The target is a BLUF domain-containing protein from a Planctomycetota bacterium.

Target sequence: MIYQMTYVSKVADGVTLSDCKAIAAHSEKNNARDGVTGCLMLCDGWFLQVLEGAIGAVNRIYERIIKDPRHRYPTILGAGYQMQRNFPVWQMRLVHVRDIEAIAAVIRRYHASSAFDPISLTSESCISLLNDPMALEDSNRKGP

Starting nanobody, numbered sequentially along its chain: EVQLVESGGGLVQAGGSLRLSCVASGIDADLDYTAWYRQPPGNERDWVATIFDDTTYYADSVKGRFTVSRDNAKNTLYLQMNSLEPEDTATYYCWDFDNLIWGQGTLVTVSS

Predicted structure:
Amino acid sequence: MIYQMTYVSKVADGVTLSDCKAIAAHSEKNNARDGVTGCLMLCDGWFLQVLEGAIGAVNRIYERIIKDPRHRYPTILGAGYQMQRNFPVWQMRLVHVRDIEAIAAVIRRYHASSAFDPISLTSESCISLLNDPMALEDSNRKGP
Amino acid sequence: EVQLVESGGGLVQAGGSLRLSCVASGIDADLDYTAWYRQPPGNERDWVATIFDDTTYYADSVKGRFTVSRDNAKNTLYLQMNSLEPEDTATYYCWDFDNLIWGQGTLVTVSS
């Protein structure tokens, strides 16, 4: 059994893409040490993150997040035990959605309206969004 | 085990300056991801400043007056406090994000 936590937060004012890459890199270091896997999405001024591992390790990571000035208003969407990891090969996968209009169909799949509203996501829909082929294609695009 | 020890606190008159130090020791101790907090008498611990690698963040109440810096050779975090005011009176603590530990604190008293 693997403990899984899904949370969202707003990206603080002045936080750049370079800062977001640094967040992911630092998460990889700590997650490797603590046996944690996960995925961090940057989309439309929001962070969405899934963390998987031992319950103590996942909770310690969340303690850092609530004190991190780059995250505003972190909110747990769900937490609980799963049979297996959803991101087993990733200490922290970074998914950056650059063009929210390009994934409008994906947004509409998970929301009652066409506006991105990650507060309304469930843990299950958050994980599905993080693995969506269109969001992954946008994140992997070369460009600024 | 990583340990943090703050020093440099004391009594200072309003308008004065003070530099606090936080020394990290222990296996693999570093100060790459650290913050300063303060606890005014009878109040909760308030965030002051954070340093993540080379990027710094400050609470609005201290911007322009306080500067956080790090000396990796000495494994020491500094908080330079200028233009001190009586409301800056507090016990100042350093916090290590990676190890989730606090130092013991150092008392700063600013008199008018």

Every structure and outcome here is computed, and none rests on a binding measurement.

## Variant 1: positions 29, 33 and 56

The binder receives serine in place of Ala29, glutamate in place of Tyr33 and alanine in place of Thr56. Only Tyr33, in CDR1, has a steady contact, resting against target His26.

The variant scores above the starting design and becomes the parent, the design on which further substitutions are made. Glu33 stays against His26, hydrogen-bonds to it and forms a salt bridge with target Arg64. Binder Tyr57 gains a hydrogen bond to target Asp19, while the backbone of binder Asp98 loses one to Arg64. Ser29 and Ala56 make no lasting contact, so the new charge pair is a likely contributor, though it is not tested alone.

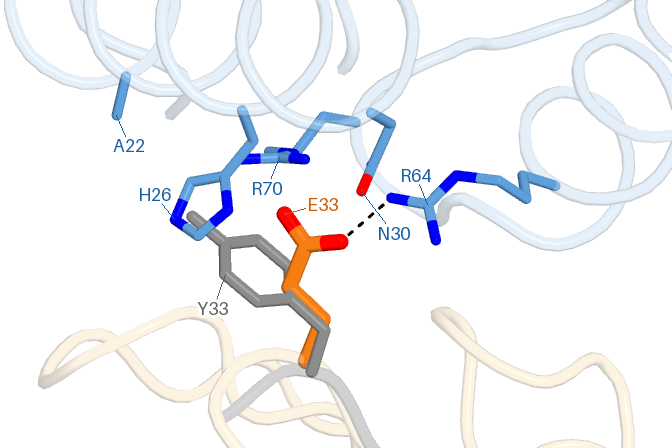
Glutamate (orange) in place of Tyr33 (gray), with target residues including His26 and Arg64 in blue. In every panel, a dashed line is a polar contact in that particular model; the text follows the consensus of the predictions, so the two can differ.

## Variant 2: positions 33 and 57

This variant has methionine in place of Glu33 and tryptophan in place of Tyr57. Glu33 engages target His26 and Arg64, while Tyr57, in CDR2, bonds to target Asp19 and lies against Pro69 and Arg70.

The pair is computed to be strongly unfavorable, and the parent stays. No reliable binding geometry emerges, so contacts cannot show whether one substitution or their combination is responsible.

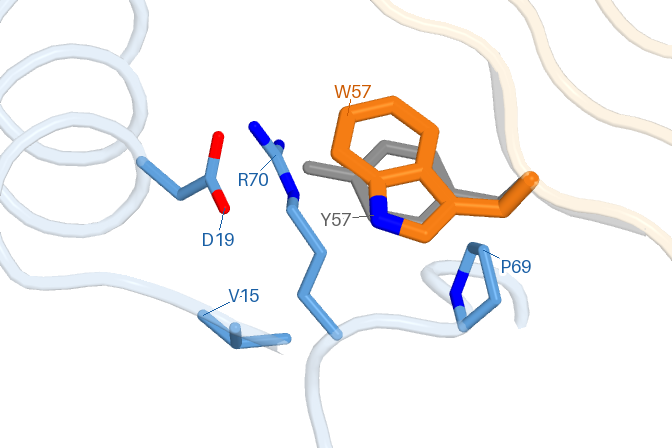
Tryptophan in place of Tyr57, overlaid on the parent's pose, with target Val15, Asp19, Pro69 and Arg70.

## Variant 3: positions 52 and 98

The substitutions are isoleucine in place of Phe52 and tyrosine in place of Asp98. Phe52, in CDR2, covers the target loop from Asp68 to Arg70, and Asp98, in CDR3, forms a salt bridge with target Arg64.

The result scores far below the parent and is dropped. Its placement on the target is uncertain. Removing an acid beside a basic patch may be costly, but the change at 52 could matter too.

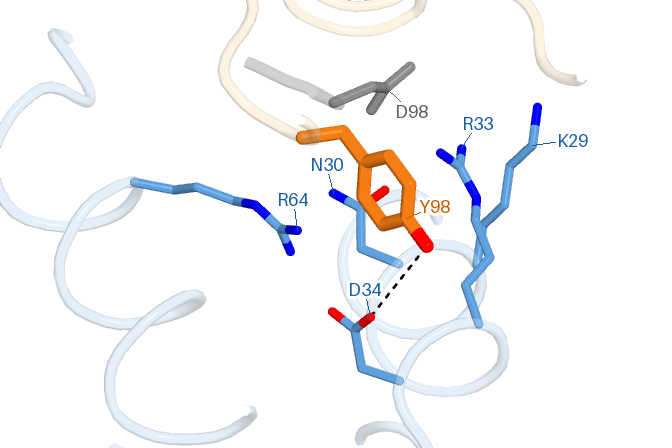
Tyrosine in place of Asp98, with target Lys29, Asn30, Arg33 and Arg64.

## Variant 4: positions 55 and 57

CDR2 takes arginine in place of Thr55 and tryptophan in place of Tyr57. Thr55 only grazes target Asp19, whereas Tyr57 hydrogen-bonds to it and contacts target Pro69 and Arg70.

Together they are predicted to stabilize the complex, and both are carried forward. Arg55 makes a salt bridge with Asp19 and a hydrogen bond to the backbone of target Gly14. Trp57 keeps the Pro69 and Arg70 contacts and spreads onto target Val15 and Asp19. Arginine plausibly takes over as the polar partner of Asp19, which may be why tryptophan is accommodated here, although variant 2 also differs at position 33.

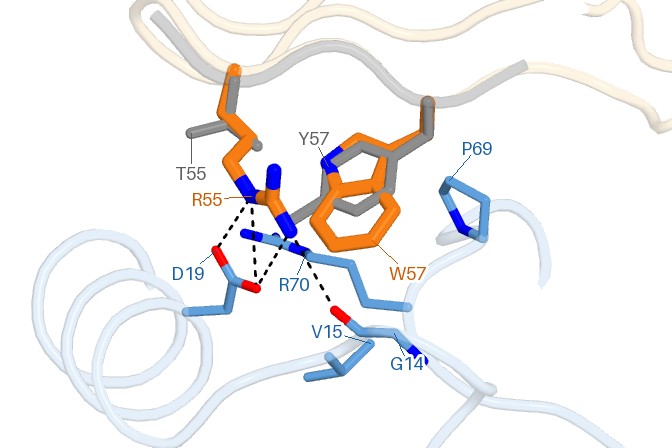
Arginine in place of Thr55 and tryptophan in place of Tyr57, with target Gly14, Val15, Asp19, Pro69 and Arg70.

## Variant 5: positions 30, 97 and 98

Here the binder has serine in place of Asp30, leucine in place of Phe97 and phenylalanine in place of Asp98. Asp30 has no regular partner, Phe97 leans on target Arg64 and Lys67, and the Asp98 backbone bonds to target Arg33.

The variant scores about level with the parent, which is retained. Phe98 keeps the backbone bond and lies along target Lys29, Asn30 and Arg33, and binder Asp32 pairs with Lys29. However, Leu97 touches only Arg64, and binder Trp95 and Trp102 lose target Glu63 and Lys67, respectively. Gains on one helix appear to offset losses on the other.

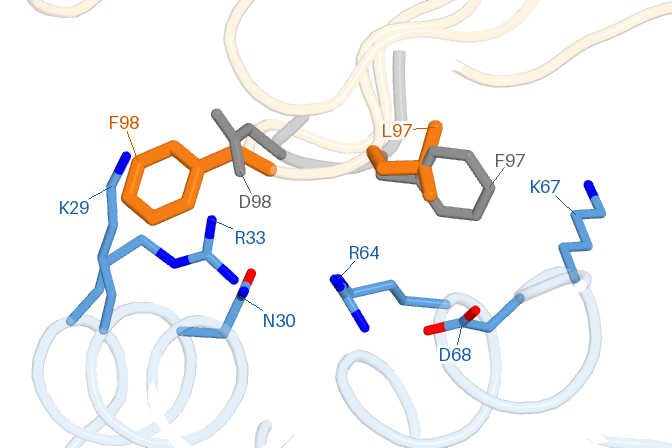
Leucine in place of Phe97 and phenylalanine in place of Asp98, with target Lys29, Asn30, Arg33, Arg64 and Lys67.

## Variant 6: positions 33, 55 and 100

This variant puts tyrosine in place of Glu33, lysine in place of Arg55 and aspartate in place of Leu100. Glu33 and Arg55 form salt bridges with target Arg64 and Asp19, respectively. Leu100, in CDR3, sits against target Arg60, Glu63 and Arg64.

By the score it is far inferior, and it is set aside. With no dependable model of the complex, the cause is open. One possibility is that aspartate cannot cover the nonpolar stems of those charged side chains as leucine does.

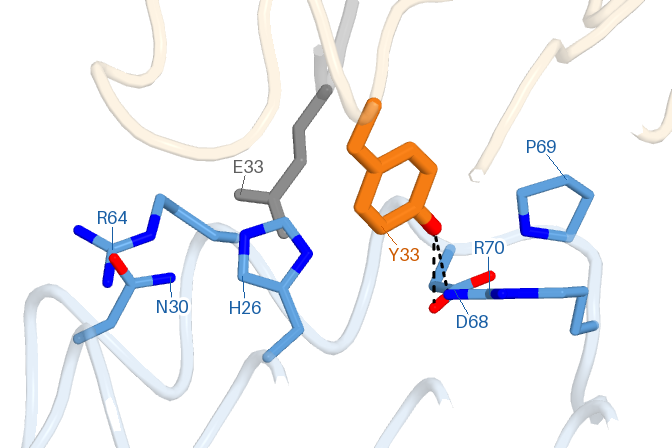
Tyrosine in place of Glu33, with target His26, Asn30, Arg64 and Asp68.

## Variant 7: positions 32, 33 and 97

The binder takes tryptophan in place of Asp32, methionine in place of Glu33 and asparagine in place of Phe97. Asp32 makes no steady contact, Glu33 engages target His26 and Arg64, and Phe97 touches target Arg64 and Lys67.

The combination is computed to be favorable and becomes the parent. The binder shifts, with Met33 against target His26, Asp68 and Pro69, while Trp32 finds no consistent partner. Asn97 hydrogen-bonds to the Arg64 backbone, and its own backbone also bonds to that residue. Binder Ser29 and Asp98 gain hydrogen bonds to target Lys29 and His26, respectively. These bonds may repay the lost salt bridge. Given variant 2, methionine's value probably depends on its neighbors.

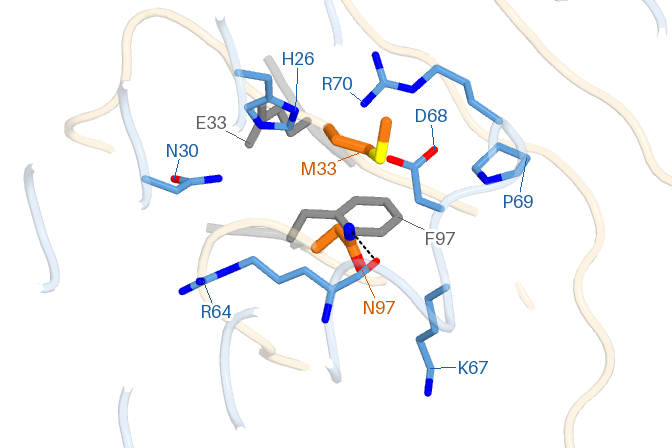
Methionine in place of Glu33 and asparagine in place of Phe97, with target His26, Arg64, Asp68 and Pro69.

## Variant 8: positions 54 and 56

CDR2 receives glycine in place of Asp54 and threonine in place of Ala56. Neither old residue is in steady contact with the target.

The score is essentially unchanged, so the parent stays. The new residues also lie off the interface, which fits a neutral result, although binder Asp98 loses a hydrogen bond to target Asn30.

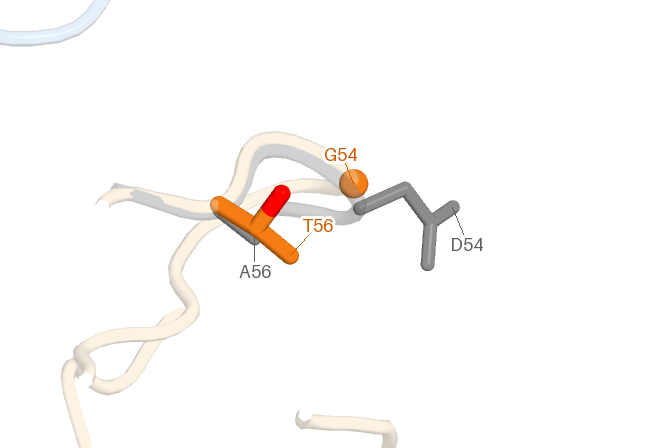
Glycine in place of Asp54 and threonine in place of Ala56, with no target residue near enough to draw.

## Variant 9: positions 50, 97 and 100

The substitutions are phenylalanine in place of Thr50, leucine in place of Asn97 and glutamine in place of Leu100. Thr50, in CDR2, touches target Pro69, Asn97 bonds to target Arg64, and Leu100 rests on the same helix.

These are predicted to destabilize the complex severely, and none is kept. Phe50 reaches target Pro69 and Arg70, and Gln100 bonds to target Glu63, but Leu97 only brushes Arg64 and Asp68. Binder Met33 and Trp57 also lose some packing. Leucine's side chain cannot hydrogen-bond, so losing the Asn97 bonds may be part of the cost.

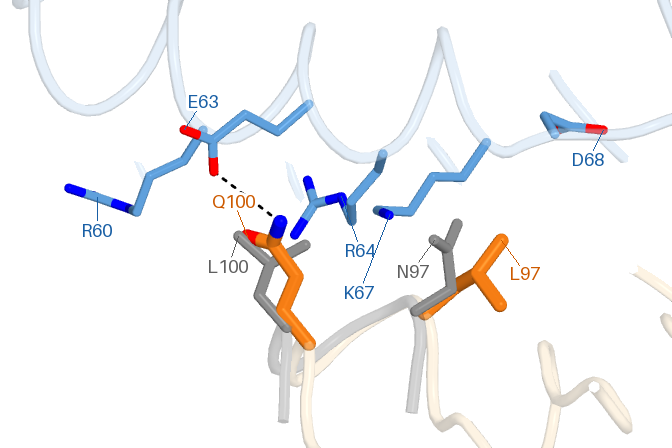
Leucine in place of Asn97 and glutamine in place of Leu100, with target Arg60, Glu63, Arg64 and Asp68.

## Variant 10: positions 33, 55 and 100

This design carries aspartate in place of Met33, serine in place of Arg55 and glutamate in place of Leu100. On the target, Met33 contacts His26, Asp68 and Pro69, Arg55 pairs with Asp19, and Leu100 covers Arg60, Glu63 and Arg64.

It scores far below the parent and is discarded. The binding geometry is unresolved, but removing a salt bridge while adding acids near target Asp68 and Glu63 could make a poor electrostatic match.

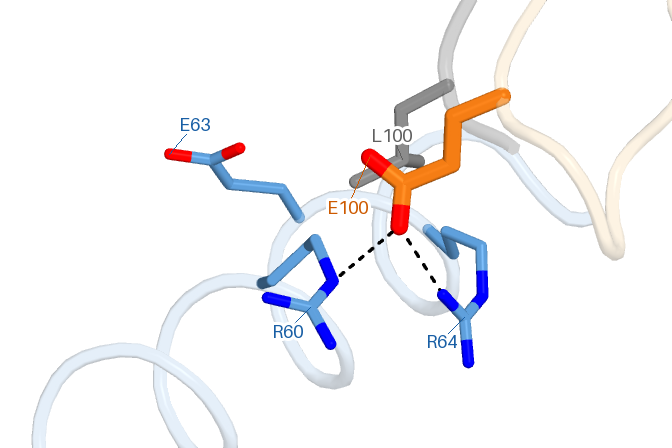
Glutamate in place of Leu100, with target Arg60, Glu63 and Arg64.

## Variant 11: positions 55, 97 and 100

The binder has tryptophan in place of Arg55, leucine in place of Asn97 and tyrosine in place of Leu100. The old residues supply the salt bridge to target Asp19, hydrogen bonds to target Arg64 and packing along its helix.

The set is computed to be highly unfavorable, leaving the parent in place. No trustworthy pose is found. Larger or greasier side chains presumably fail to make up for the specific polar contacts removed.

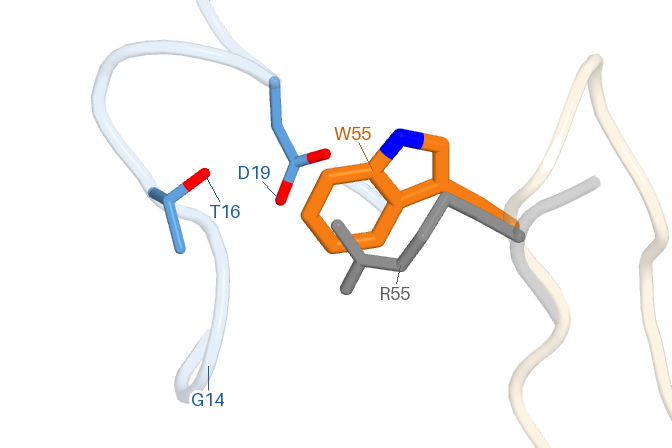
Tryptophan in place of Arg55, overlaid on the parent's pose, with target Gly14, Thr16 and Asp19.

## Variant 12: positions 31, 55 and 100

This variant introduces isoleucine in place of Leu31, glycine in place of Arg55 and phenylalanine in place of Leu100. Leu31, in CDR1, skims target His26 and Lys29, Arg55 pairs with target Asp19, and Leu100 meets target Arg60, Glu63 and Arg64.

The parent is far superior by the score and remains. The variant cannot be placed with confidence. Glycine cannot form the salt bridge, and a rigid ring may fit poorly at 100, but these effects cannot be separated.

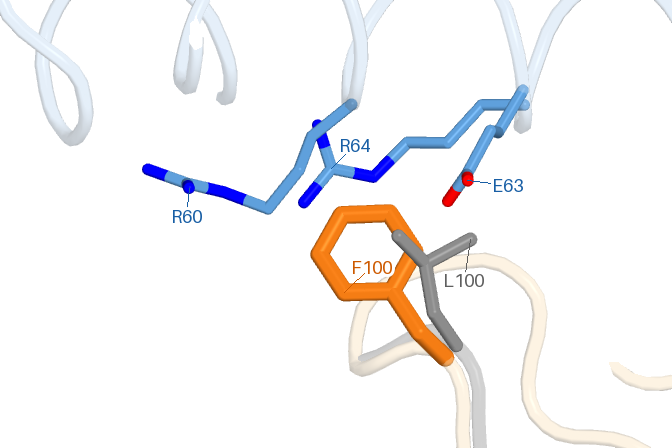
Phenylalanine in place of Leu100, overlaid on the parent's pose, with target Arg60, Glu63 and Arg64.

## Variant 13: positions 29, 31 and 57

The binder receives arginine in place of Ser29, phenylalanine in place of Leu31 and lysine in place of Trp57. Ser29 bonds to target Lys29, Leu31 lightly touches that lysine and target His26, and Trp57 lies on target Pro69 and Arg70.

A large destabilization of the complex is predicted, and the variant is dropped. Arg29 pairs with target Asp34 but approaches the like charges of target Arg33 and Arg64. Phe31 has no steady contact. Lys57 keeps Pro69 and bonds to the backbone of target Asp13, but loses Arg70. Repulsion and the missing aromatic surface probably outweigh the new bonds.

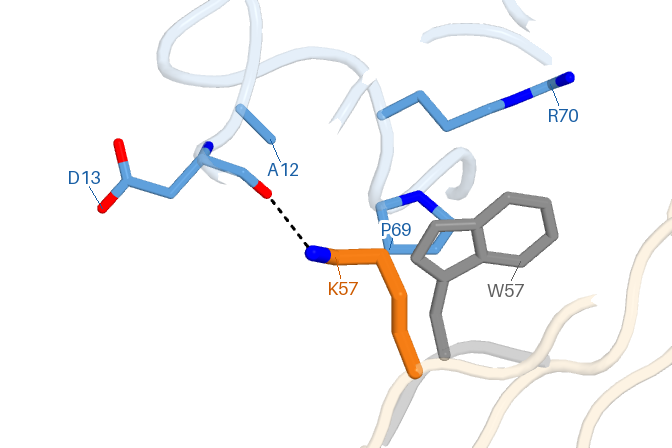
Lysine in place of Trp57, with target Asp13, Pro69 and Arg70.

## Variant 14: positions 31 and 55

The substitutions are serine in place of Leu31, which grazes target His26 and Lys29, and tyrosine in place of Arg55, the partner of target Asp19.

The pair scores far below the parent and is not adopted. No clear pose is available to explain this. The missing positive charge at 55 is a reasonable suspect, though Leu31 might also support the shape of CDR1.

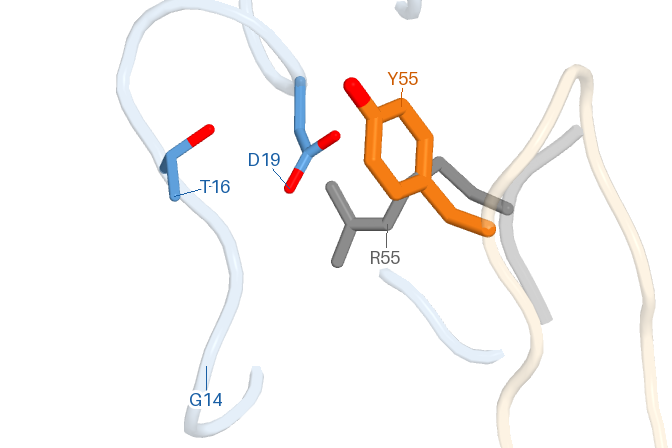
Tyrosine in place of Arg55, overlaid on the parent's pose, with target Gly14, Thr16 and Asp19.

## Variant 15: positions 52, 54 and 56

CDR2 takes valine in place of Phe52, glycine in place of Asp54 and threonine in place of Ala56. Only Phe52 contacts the target steadily, at His26 and Arg70.

This variant is superior by the score and becomes the parent. Val52 keeps Arg70, binder Trp32 settles against His26, and binder Arg55 regains its bond to the target Gly14 backbone. Meanwhile, binder Ser29 loses its hydrogen bond, and binder Asp53 nears the like-charged target Asp19. Because the other two substitutions are neutral together in variant 8, valine likely makes the difference, perhaps by giving its neighbors room.

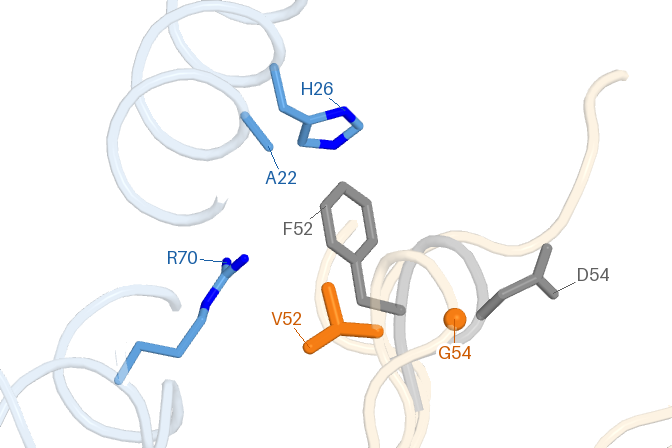
Valine in place of Phe52 and glycine in place of Asp54, with target Ala22, His26 and Arg70.

## Variant 16: positions 55 and 97

The binder has methionine in place of Arg55 and serine in place of Asn97. Arg55 engages target Gly14 and Asp19, and Asn97 bonds to target Arg64 through both side chain and backbone.

The change is computed to be strongly unfavorable and is not kept. Met55 scarcely reaches Asp19. Ser97 retains the packing and the bond from its backbone, but not the side-chain bond. Losing polar anchors in both loops probably accounts for the drop.

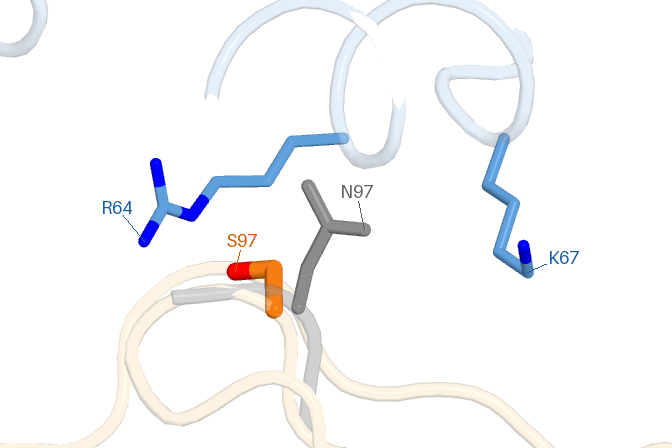
Serine in place of Asn97, with target Arg64 and Lys67.

## The resulting design

Variant 15 is the best overall and scores far above the start. Through variants 1, 4, 7 and 15 it acquires Ser29, Trp32, Met33, Val52, Gly54, Arg55, Trp57 and Asn97, while position 56 returns to threonine. Its interface is predicted with confidence.

Final sequence: EVQLVESGGGLVQAGGSLRLSCVASGIDSDLWMTAWYRQPPGNERDWVATIVDGRTWYADSVKGRFTVSRDNAKNTLYLQMNSLEPEDTATYYCWDNDNLIWGQGTLVTVSS

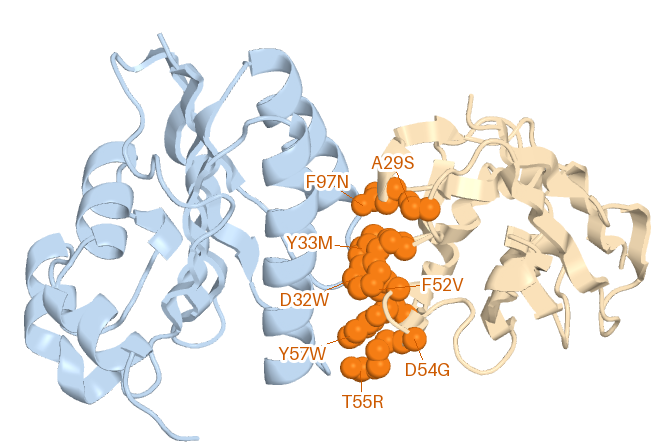
The final complex, with the target pale blue, the binder pale orange and side chains that differ from the start as orange spheres.

## What the predictions favor

In CDR2, the predictions favor arginine at 55 to meet target Asp19 and the Gly14 backbone, a broad aromatic at 57 over target Val15, Pro69 and Arg70, and a compact nonpolar residue at 52. In CDR3, they favor asparagine at 97 bonding to target Arg64, aspartate at 98 bonding to target His26 and Asn30, and leucine at 100 against target Arg60, Glu63 and Arg64.

CDR1 depends more on context: glutamate at 33 suits the earlier pose, while Trp32 and Met33 end up against target His26 and Asp68. Binder Tyr37, Trp95 and Trp102 surround target Lys67, and binder Trp47 meets target Pro69, though none of these aromatics is varied.

The predictions argue against replacing Arg55 or Leu100. Every variant that does so scores far lower, although each carries other substitutions too. They also caution against giving up the Asn97 side-chain bond and against placing positive charge near target Arg33 and Arg64.